# A nanobody against a YaeQ family protein

The target is a YaeQ family protein from Gammaproteobacteria.

Target sequence: MALKPTIYKAQVELADSDRNHFESLALTIACHPSENLERMAVRLLAYCLQAARGLEFTRGLSSAEEPDLWRHADSGEVEQWIEVGQPEAPRLRKACGKAGEVVVYAFGRSADTWWKLNAEAITALPRIHVWQFDWGEVEALTALIKRTMQLNVSIVGGVLYVDNGSDSVSLEPRPLLSN

Starting nanobody: QVQLQESGGGLVMTGGSLRLSCAVSGRTLSNYVIAWFRQAPGKEREFVSGMNLNTGFTYSADSVKDRFTISRDKTKNTVYLQMNSLKPEDTAVYYCAAVNIGGRSVRYSAESFTYWGQGTQVTVSS

All structures and binding outcomes here are computed predictions, not measurements. Residues are numbered sequentially along each chain, not by an antibody scheme.

## The periphery and the CDR3 contacts

The first design makes the binder changes Asn54Gln in CDR2 and Ser109Ile in CDR3, where neither original residue keeps contact with the target. The pair is likely a large improvement, and this design becomes the incumbent, on which further changes are made. The new residues also stay off the target, but elsewhere binder Asp62 gains a hydrogen bond to target Ser17. The benefit may be indirect, and neither change can be credited alone.

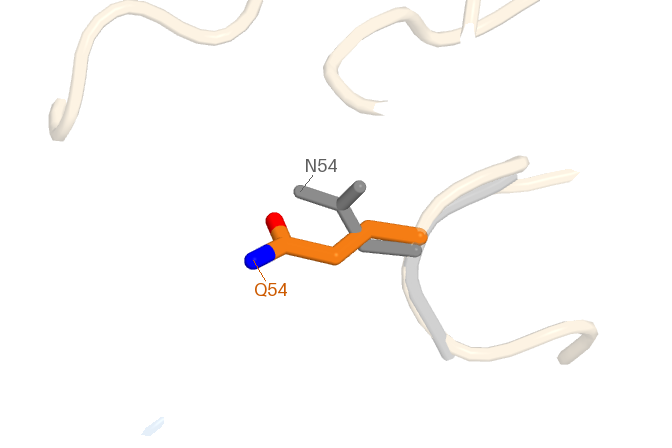
Asn54Gln, with the old side chain gray and the new one orange; target residues, blue in close-ups, are too distant to appear here. Dashes in these pictures mark polar contacts in a single prediction; some don't hold up in repeat predictions, and the text doesn't count them.

Design 2 combines Asn52His, Arg107Ile and Tyr108Ile. In CDR2, Asn52 hydrogen-bonds to target Glu13 and Ser24. In CDR3, Arg107 hydrogen-bonds to target His21 and lies against Glu23, while Tyr108 pairs its backbone with target Phe22, rests on Phe22 and Glu23, and hydrogen-bonds to Ser24. Adding these changes should make binding much weaker. No reliable bound structure emerges, perhaps because polar contacts are disturbed in both loops at once.

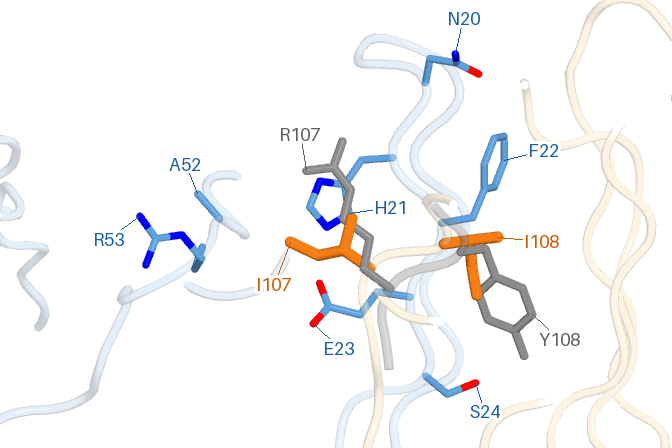
Arg107Ile and Tyr108Ile, overlaid on the incumbent's pose beside target Asn20 through Ser24.

Design 3 tries Asn31Asp in CDR1 and Ile101Leu in CDR3, both at positions without lasting target contact. The prediction: essentially no change in binding, so the incumbent stays. Neither replacement engages the target, which may explain why an added charge and a rebranched side chain matter little.

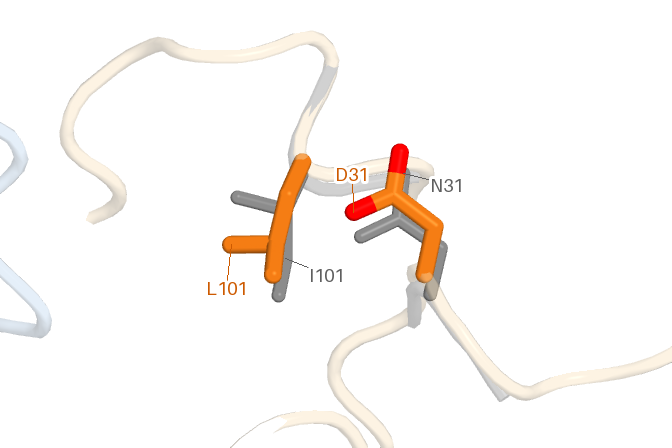
Ile101Leu and Asn31Asp, with no target residue near enough to show.

Design 4 replaces two CDR3 arginines through Arg104Ser and Arg107Asn. Arg104 only grazes target Ser24 and Ala26, whereas Arg107 sits against target His21 and Glu23. The pair is likely a major setback, and the binder can no longer be placed with confidence. A long, positive side chain plausibly suits the acidic Glu23, and asparagine offers neither the reach nor the charge, though losing Arg104 may also contribute.

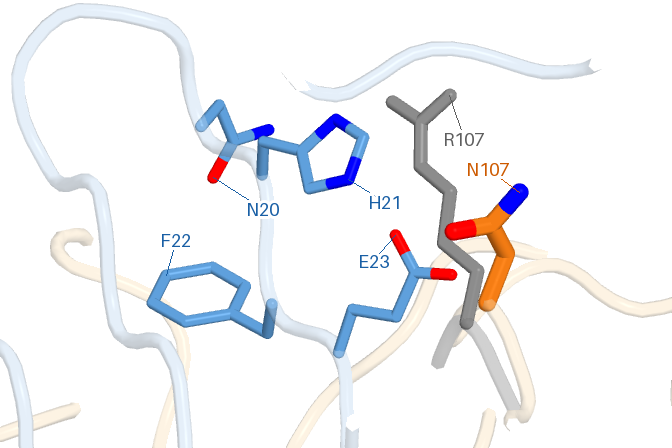
Arg107Asn, superimposed on the incumbent's pose near target Asn20, His21, Phe22 and Glu23.

Design 5 pairs Ser105Gly with Tyr108Trp. In CDR3, Ser105 touches target Leu25 and hydrogen-bonds to the backbone of Ala26, and Tyr108 holds Phe22 through Ser24 of the same target strand. These changes should weaken binding greatly, and they leave the complex uncertain. Glycine removes a hydroxyl and loosens the backbone, while tryptophan puts a bulkier ring in place of the phenol. Either could upset the loop's alignment with the strand.

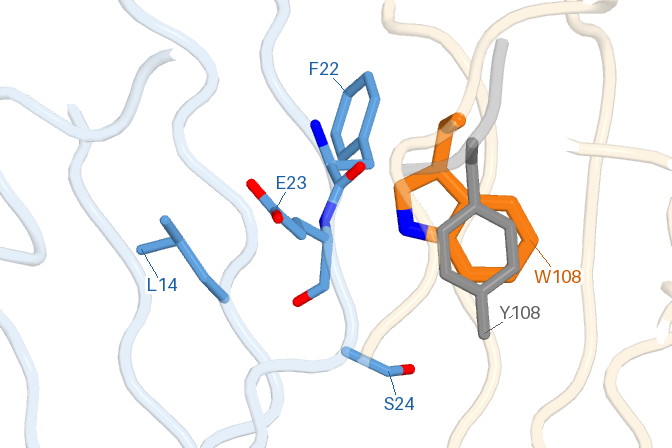
Tyr108Trp, set on the incumbent's pose with target Leu14, Phe22, Glu23 and Ser24.

## Binder Tyr59 and the strands it bridges

Design 6 carries Tyr59His, Ser105Asn and Tyr108Arg. Tyr59 of CDR2 hydrogen-bonds to target Glu13 and the backbones of Leu14 and Glu23, and nestles against Glu13, Leu14, Ala15 and Phe22. Ser105 and Tyr108 line the target strand from Phe22 to Ala26. The computed result: a far worse binder, with no dependable pose. Histidine is probably too short to bridge the strands as tyrosine does, but the CDR3 changes could share the blame.

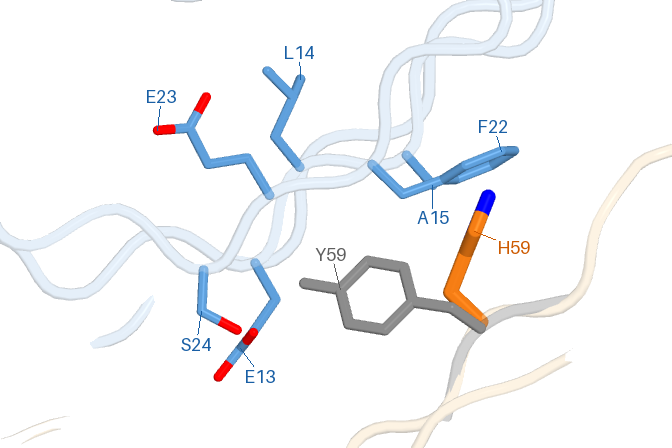
Tyr59His, overlaid on the incumbent's pose among target Glu13 through Ala15 and Phe22 through Ser24.

Design 7 makes Tyr59Trp and Arg107Ser, altering both the bridge between the target strands and the contact with target His21 and Glu23. This is likely a severe setback, and its new contacts cannot be assigned. Tryptophan remains aromatic but is wider and lacks the hydroxyl, while serine gives up arginine's length and charge. Either loss could account for the result.

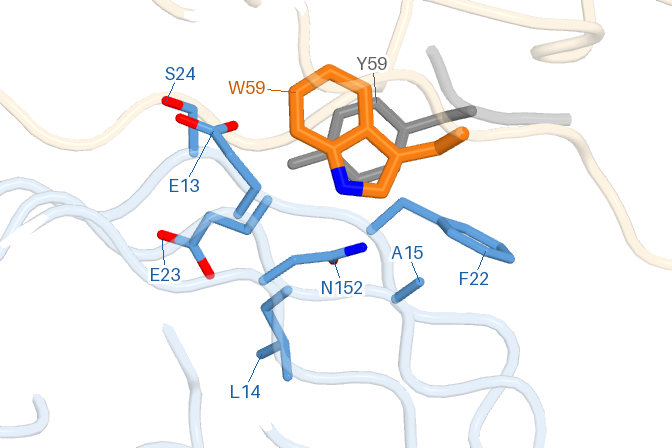
Tyr59Trp, with target residues including Glu13, Ala15, Phe22 and Asn152.

Design 8 introduces Thr55Asn, Tyr59Lys and Ser105Arg. Thr55 of CDR2 hydrogen-bonds to target Glu13, as Tyr59 does, and leans on target Gln150; Ser105 meets target Leu25 and Ala26. Adding the three should make binding far weaker. No convincing complex is found. Although lysine could in principle pair with Glu13, a flexible chain is probably a poor substitute for a flat ring, and the other changes may add to the damage.

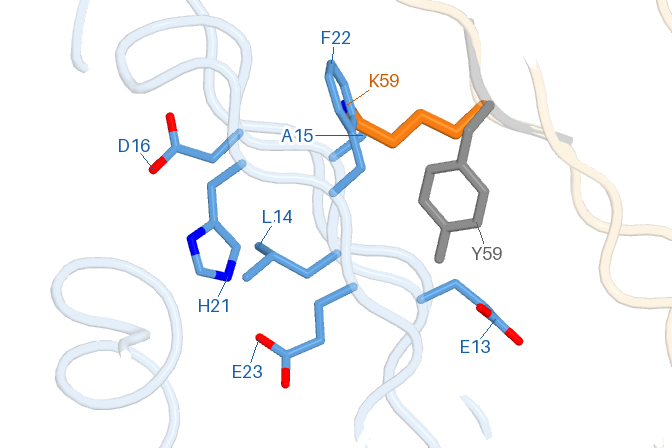
Tyr59Lys, placed on the incumbent's pose near target Glu13 through Asp16 and His21 through Glu23.

Design 9 joins Tyr59His to Ser105Leu and Arg107Asn. The original residues hydrogen-bond to target Glu13, Ala26 and His21, respectively, among other contacts. The forecast: a much worse binder, whose placement is unresolved. Leucine has no side-chain group for hydrogen bonding, and the other replacements are shorter than the originals, so several polar contacts may fail together.

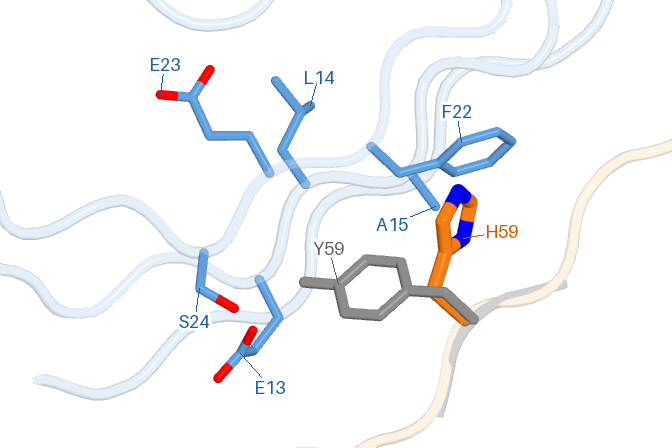
Tyr59His, superimposed on the incumbent's pose with target residues including Glu13, Leu14, Phe22 and Glu23.

Design 10 combines Tyr59Asp, at the bridging position, with Arg104Gln, where the arginine just brushes target Ser24 and Ala26. The combination is likely a large setback and yields no trustworthy structure. Aspartate would remove the ring and bring negative charge near target Glu13 and Glu23, while glutamine removes a positive charge. Lost packing and repulsion are both plausible causes.

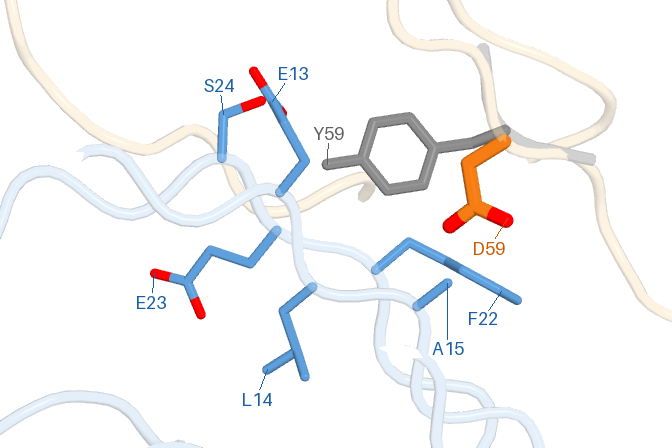
Tyr59Asp, set on the incumbent's pose beside target Glu13 through Ala15 and Phe22 through Ser24.

## Binder Tyr108 and the surrounding loops

Design 11 makes Ser105Glu and Tyr108Val, replacing the residues that hydrogen-bond to target Ala26 and Ser24. These changes should leave binding much weaker. With no settled pose to inspect, chemistry suggests that glutamate is too long or too acidic for a strand bearing Glu23, and that valine covers less of target Phe22 than a ring does.

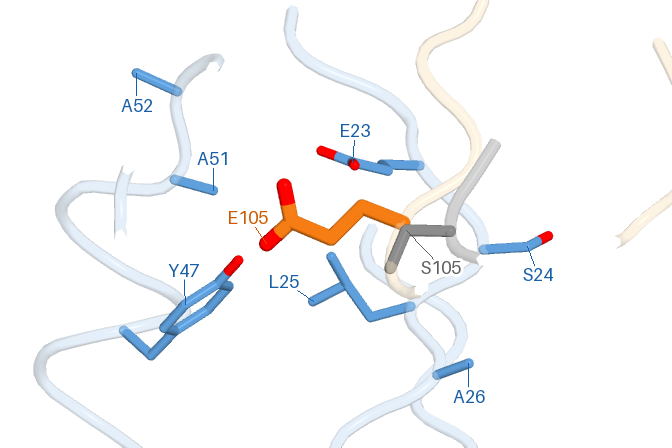
Ser105Glu, overlaid on the incumbent's pose near target Glu23 through Ala26 and Tyr47.

Design 12 brings together Tyr32Phe, Val33Ala and Tyr108Ile. The first two positions, in CDR1, have no regular target partner, while Tyr108 engages target Phe22, Glu23 and Ser24. The prediction: about the same binding, and the incumbent is retained.

Ile108 keeps the backbone hydrogen bond and packing with target Phe22 but gives up Glu23 and Ser24. Binder Phe57 gains contact with target Ala15, Thr55 loses its hydrogen bond to target Glu13, and Tyr59 loses its packing against target Glu13 and its bond to the Leu14 backbone. Tyrosine at 108 is thus dispensable in this setting, although the CDR1 changes may offset a cost. By inference, Tyr108Ile alone may not explain design 2.

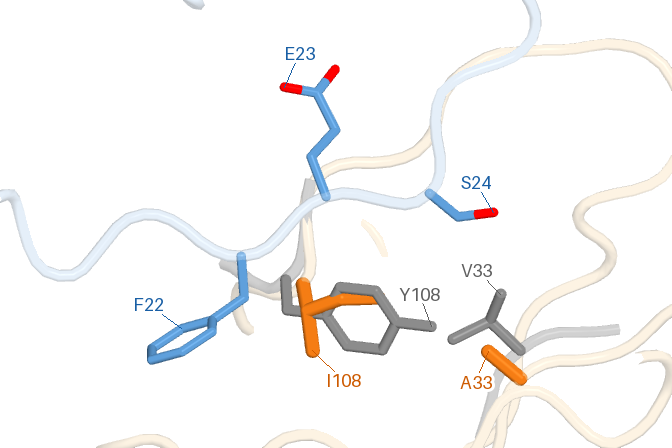
Tyr108Ile and Val33Ala, with target Phe22, Glu23 and Ser24.

Design 13 combines Val33Ala and Ile34Met in CDR1 with Ile101Leu in CDR3. None of the original residues consistently touches the target. The set is likely an improvement, and it is carried forward as the new incumbent. The replacements make no persistent contact either, so the interface does not explain the gain; altered packing beneath the loops is one possibility. Only Ile34Met is untried before this point, but the other two had different partners earlier, so the credit belongs to the group.

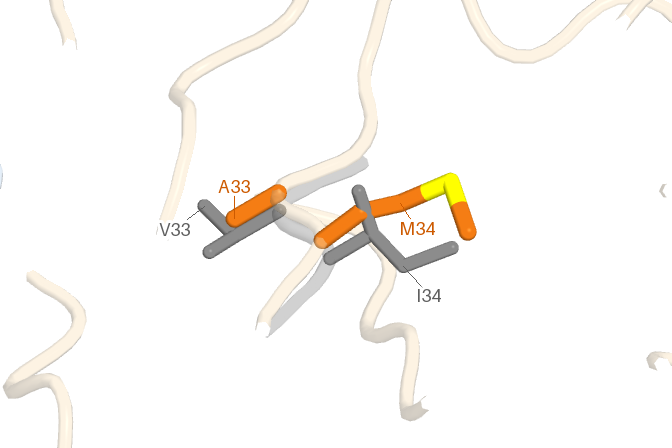
Val33Ala and Ile34Met, with no target residue within drawing distance.

Design 14 changes one residue in each CDR, through Ser30Asp, Leu53Ala and Ala110Pro, again at positions lacking stable target contact. Adding them should make binding little different, and they are not kept. The new residues also remain clear of the target, and the loops appear to accommodate the set, even the rigid proline.

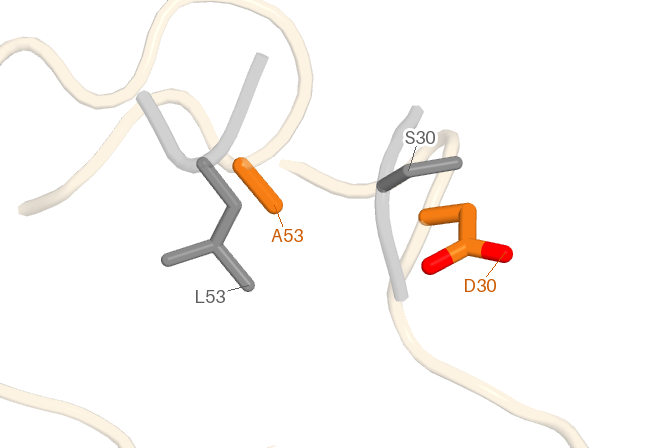
Ser30Asp and Leu53Ala, with no target residue close enough to appear.

## Around target Glu13 and Ser24

Design 15 carries Thr55Pro, Phe57Gln and Ser105Arg. Thr55 hydrogen-bonds to target Glu13, Phe57 lies over target Glu13 and Asn152, and Ser105 meets target Leu25 and Ala26. The expected result: a far worse binder, without a well-defined pose. Proline removes a hydroxyl and constrains CDR2, glutamine removes the aromatic cover, and arginine may crowd the CDR3 contact. Their effects cannot be separated.

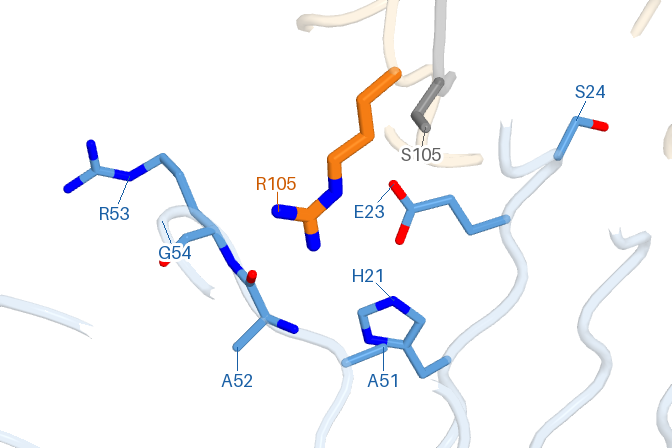
Ser105Arg, placed on the incumbent's pose near target His21, Glu23, Ser24 and Ala51 through Gly54.

Design 16 pairs Asn52Ser with Tyr108Trp. Both original residues hydrogen-bond to target Ser24, and Asn52 also bonds to target Glu13. The pair is likely a major setback, and no bound arrangement is predicted reliably. Serine may be too short to link Glu13 and Ser24, and tryptophan, as in design 5, cannot reproduce the tyrosine hydroxyl.

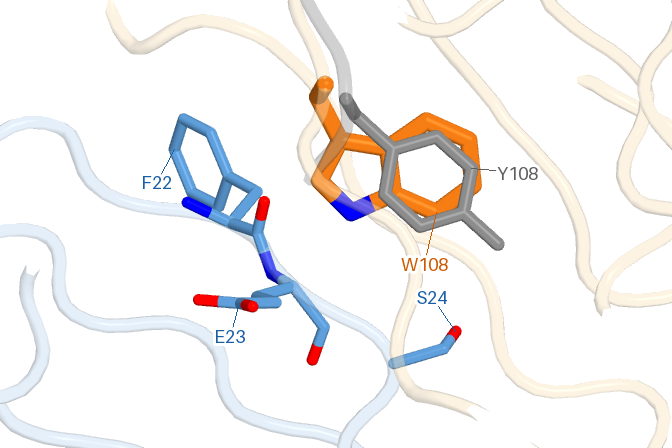
Tyr108Trp, superimposed on the incumbent's pose beside target Phe22, Glu23 and Ser24.

Design 17 makes Asn52Ala and Thr55Met, replacing hydrogen-bond partners of target Glu13 that also reach target Ser24 and Gln150, respectively. These changes should make binding much weaker. Here the modelled contacts can be read: Ala52 scarcely reaches Glu13 and Ser24, Met55 keeps only the packing against Gln150, and binder Leu101 now touches Ser24. The likely cost is the lost hydrogen bonding, since a carboxylate covered by an interface needs polar partners to replace water.

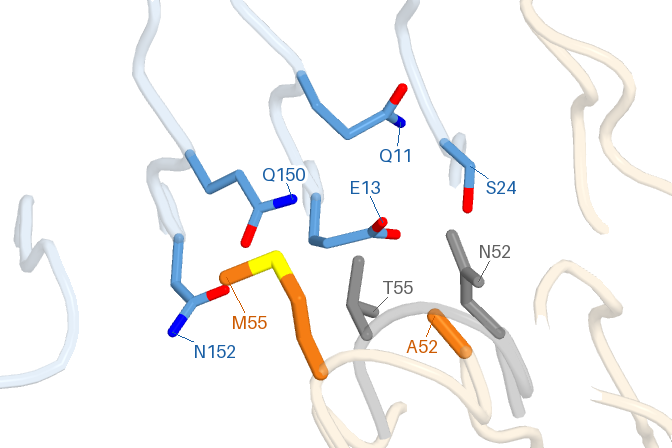
Thr55Met and Asn52Ala, with target Gln11, Glu13, Ser24, Gln150 and Asn152.

Design 18 combines Ser105Arg with Tyr108Phe, at the residues that hydrogen-bond to target Ala26 and Ser24. The prediction: a much worse binder that cannot be confidently positioned. Phenylalanine keeps the ring and drops only the hydroxyl. Because design 12 manages without that hydroxyl, suspicion falls more on the bulky arginine, though no design tests it alone.

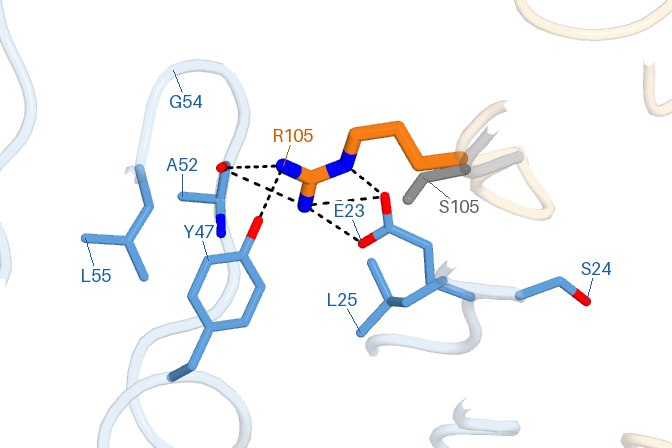
Ser105Arg, with target residues including Glu23, Ser24, Leu25 and Tyr47.

## The whole interface

The best design overall is design 13, which carries Asn54Gln and Ser109Ile together with Val33Ala, Ile34Met and Ile101Leu. It is predicted to bind far better than the starting nanobody, and its interface is modelled with confidence.

Final sequence: QVQLQESGGGLVMTGGSLRLSCAVSGRTLSNYAMAWFRQAPGKEREFVSGMNLQTGFTYSADSVKDRFTISRDKTKNTVYLQMNSLKPEDTAVYYCAAVNLGGRSVRYIAESFTYWGQGTQVTVSS

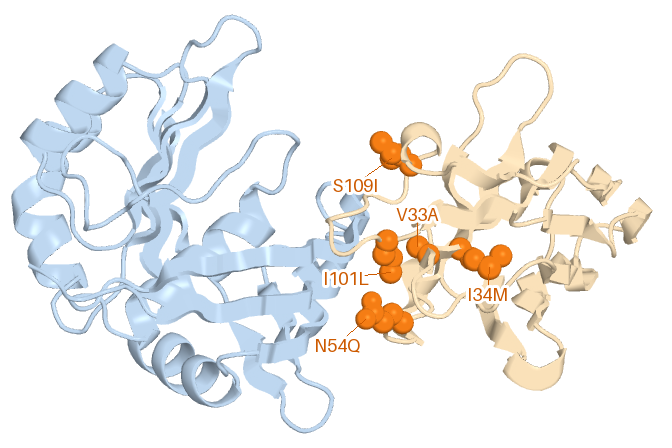
The final complex, with the target pale blue, the binder pale orange and the side chains that differ from the start as orange spheres.

The predictions favor a binder that surrounds target Glu13 with neutral hydrogen-bond donors and aromatic rings. In CDR2, Asn52 and Thr55 supply compact polar groups, Phe57 supplies cover, and Tyr59 offers both a ring and a hydroxyl between the target strands. Framework Phe47 joins Tyr59 and Tyr108 against target Phe22.

They also favor a CDR3 that runs along the target strand, with the backbones of Val106 and Tyr108 paired to target Ser24 and Phe22. A small polar residue appears to suit binder position 105, and a long, positive one position 107. Position 108 seems to need a side chain that packs against Phe22: tyrosine serves, as does isoleucine in one combination.

The changes to avoid, judging from combinations only, are those that strip donors from around target Glu13, replace binder Tyr59 or Ser105, or shorten Arg107. The predicted gains come from keeping these contact residues and varying loop positions that do not themselves hold the target.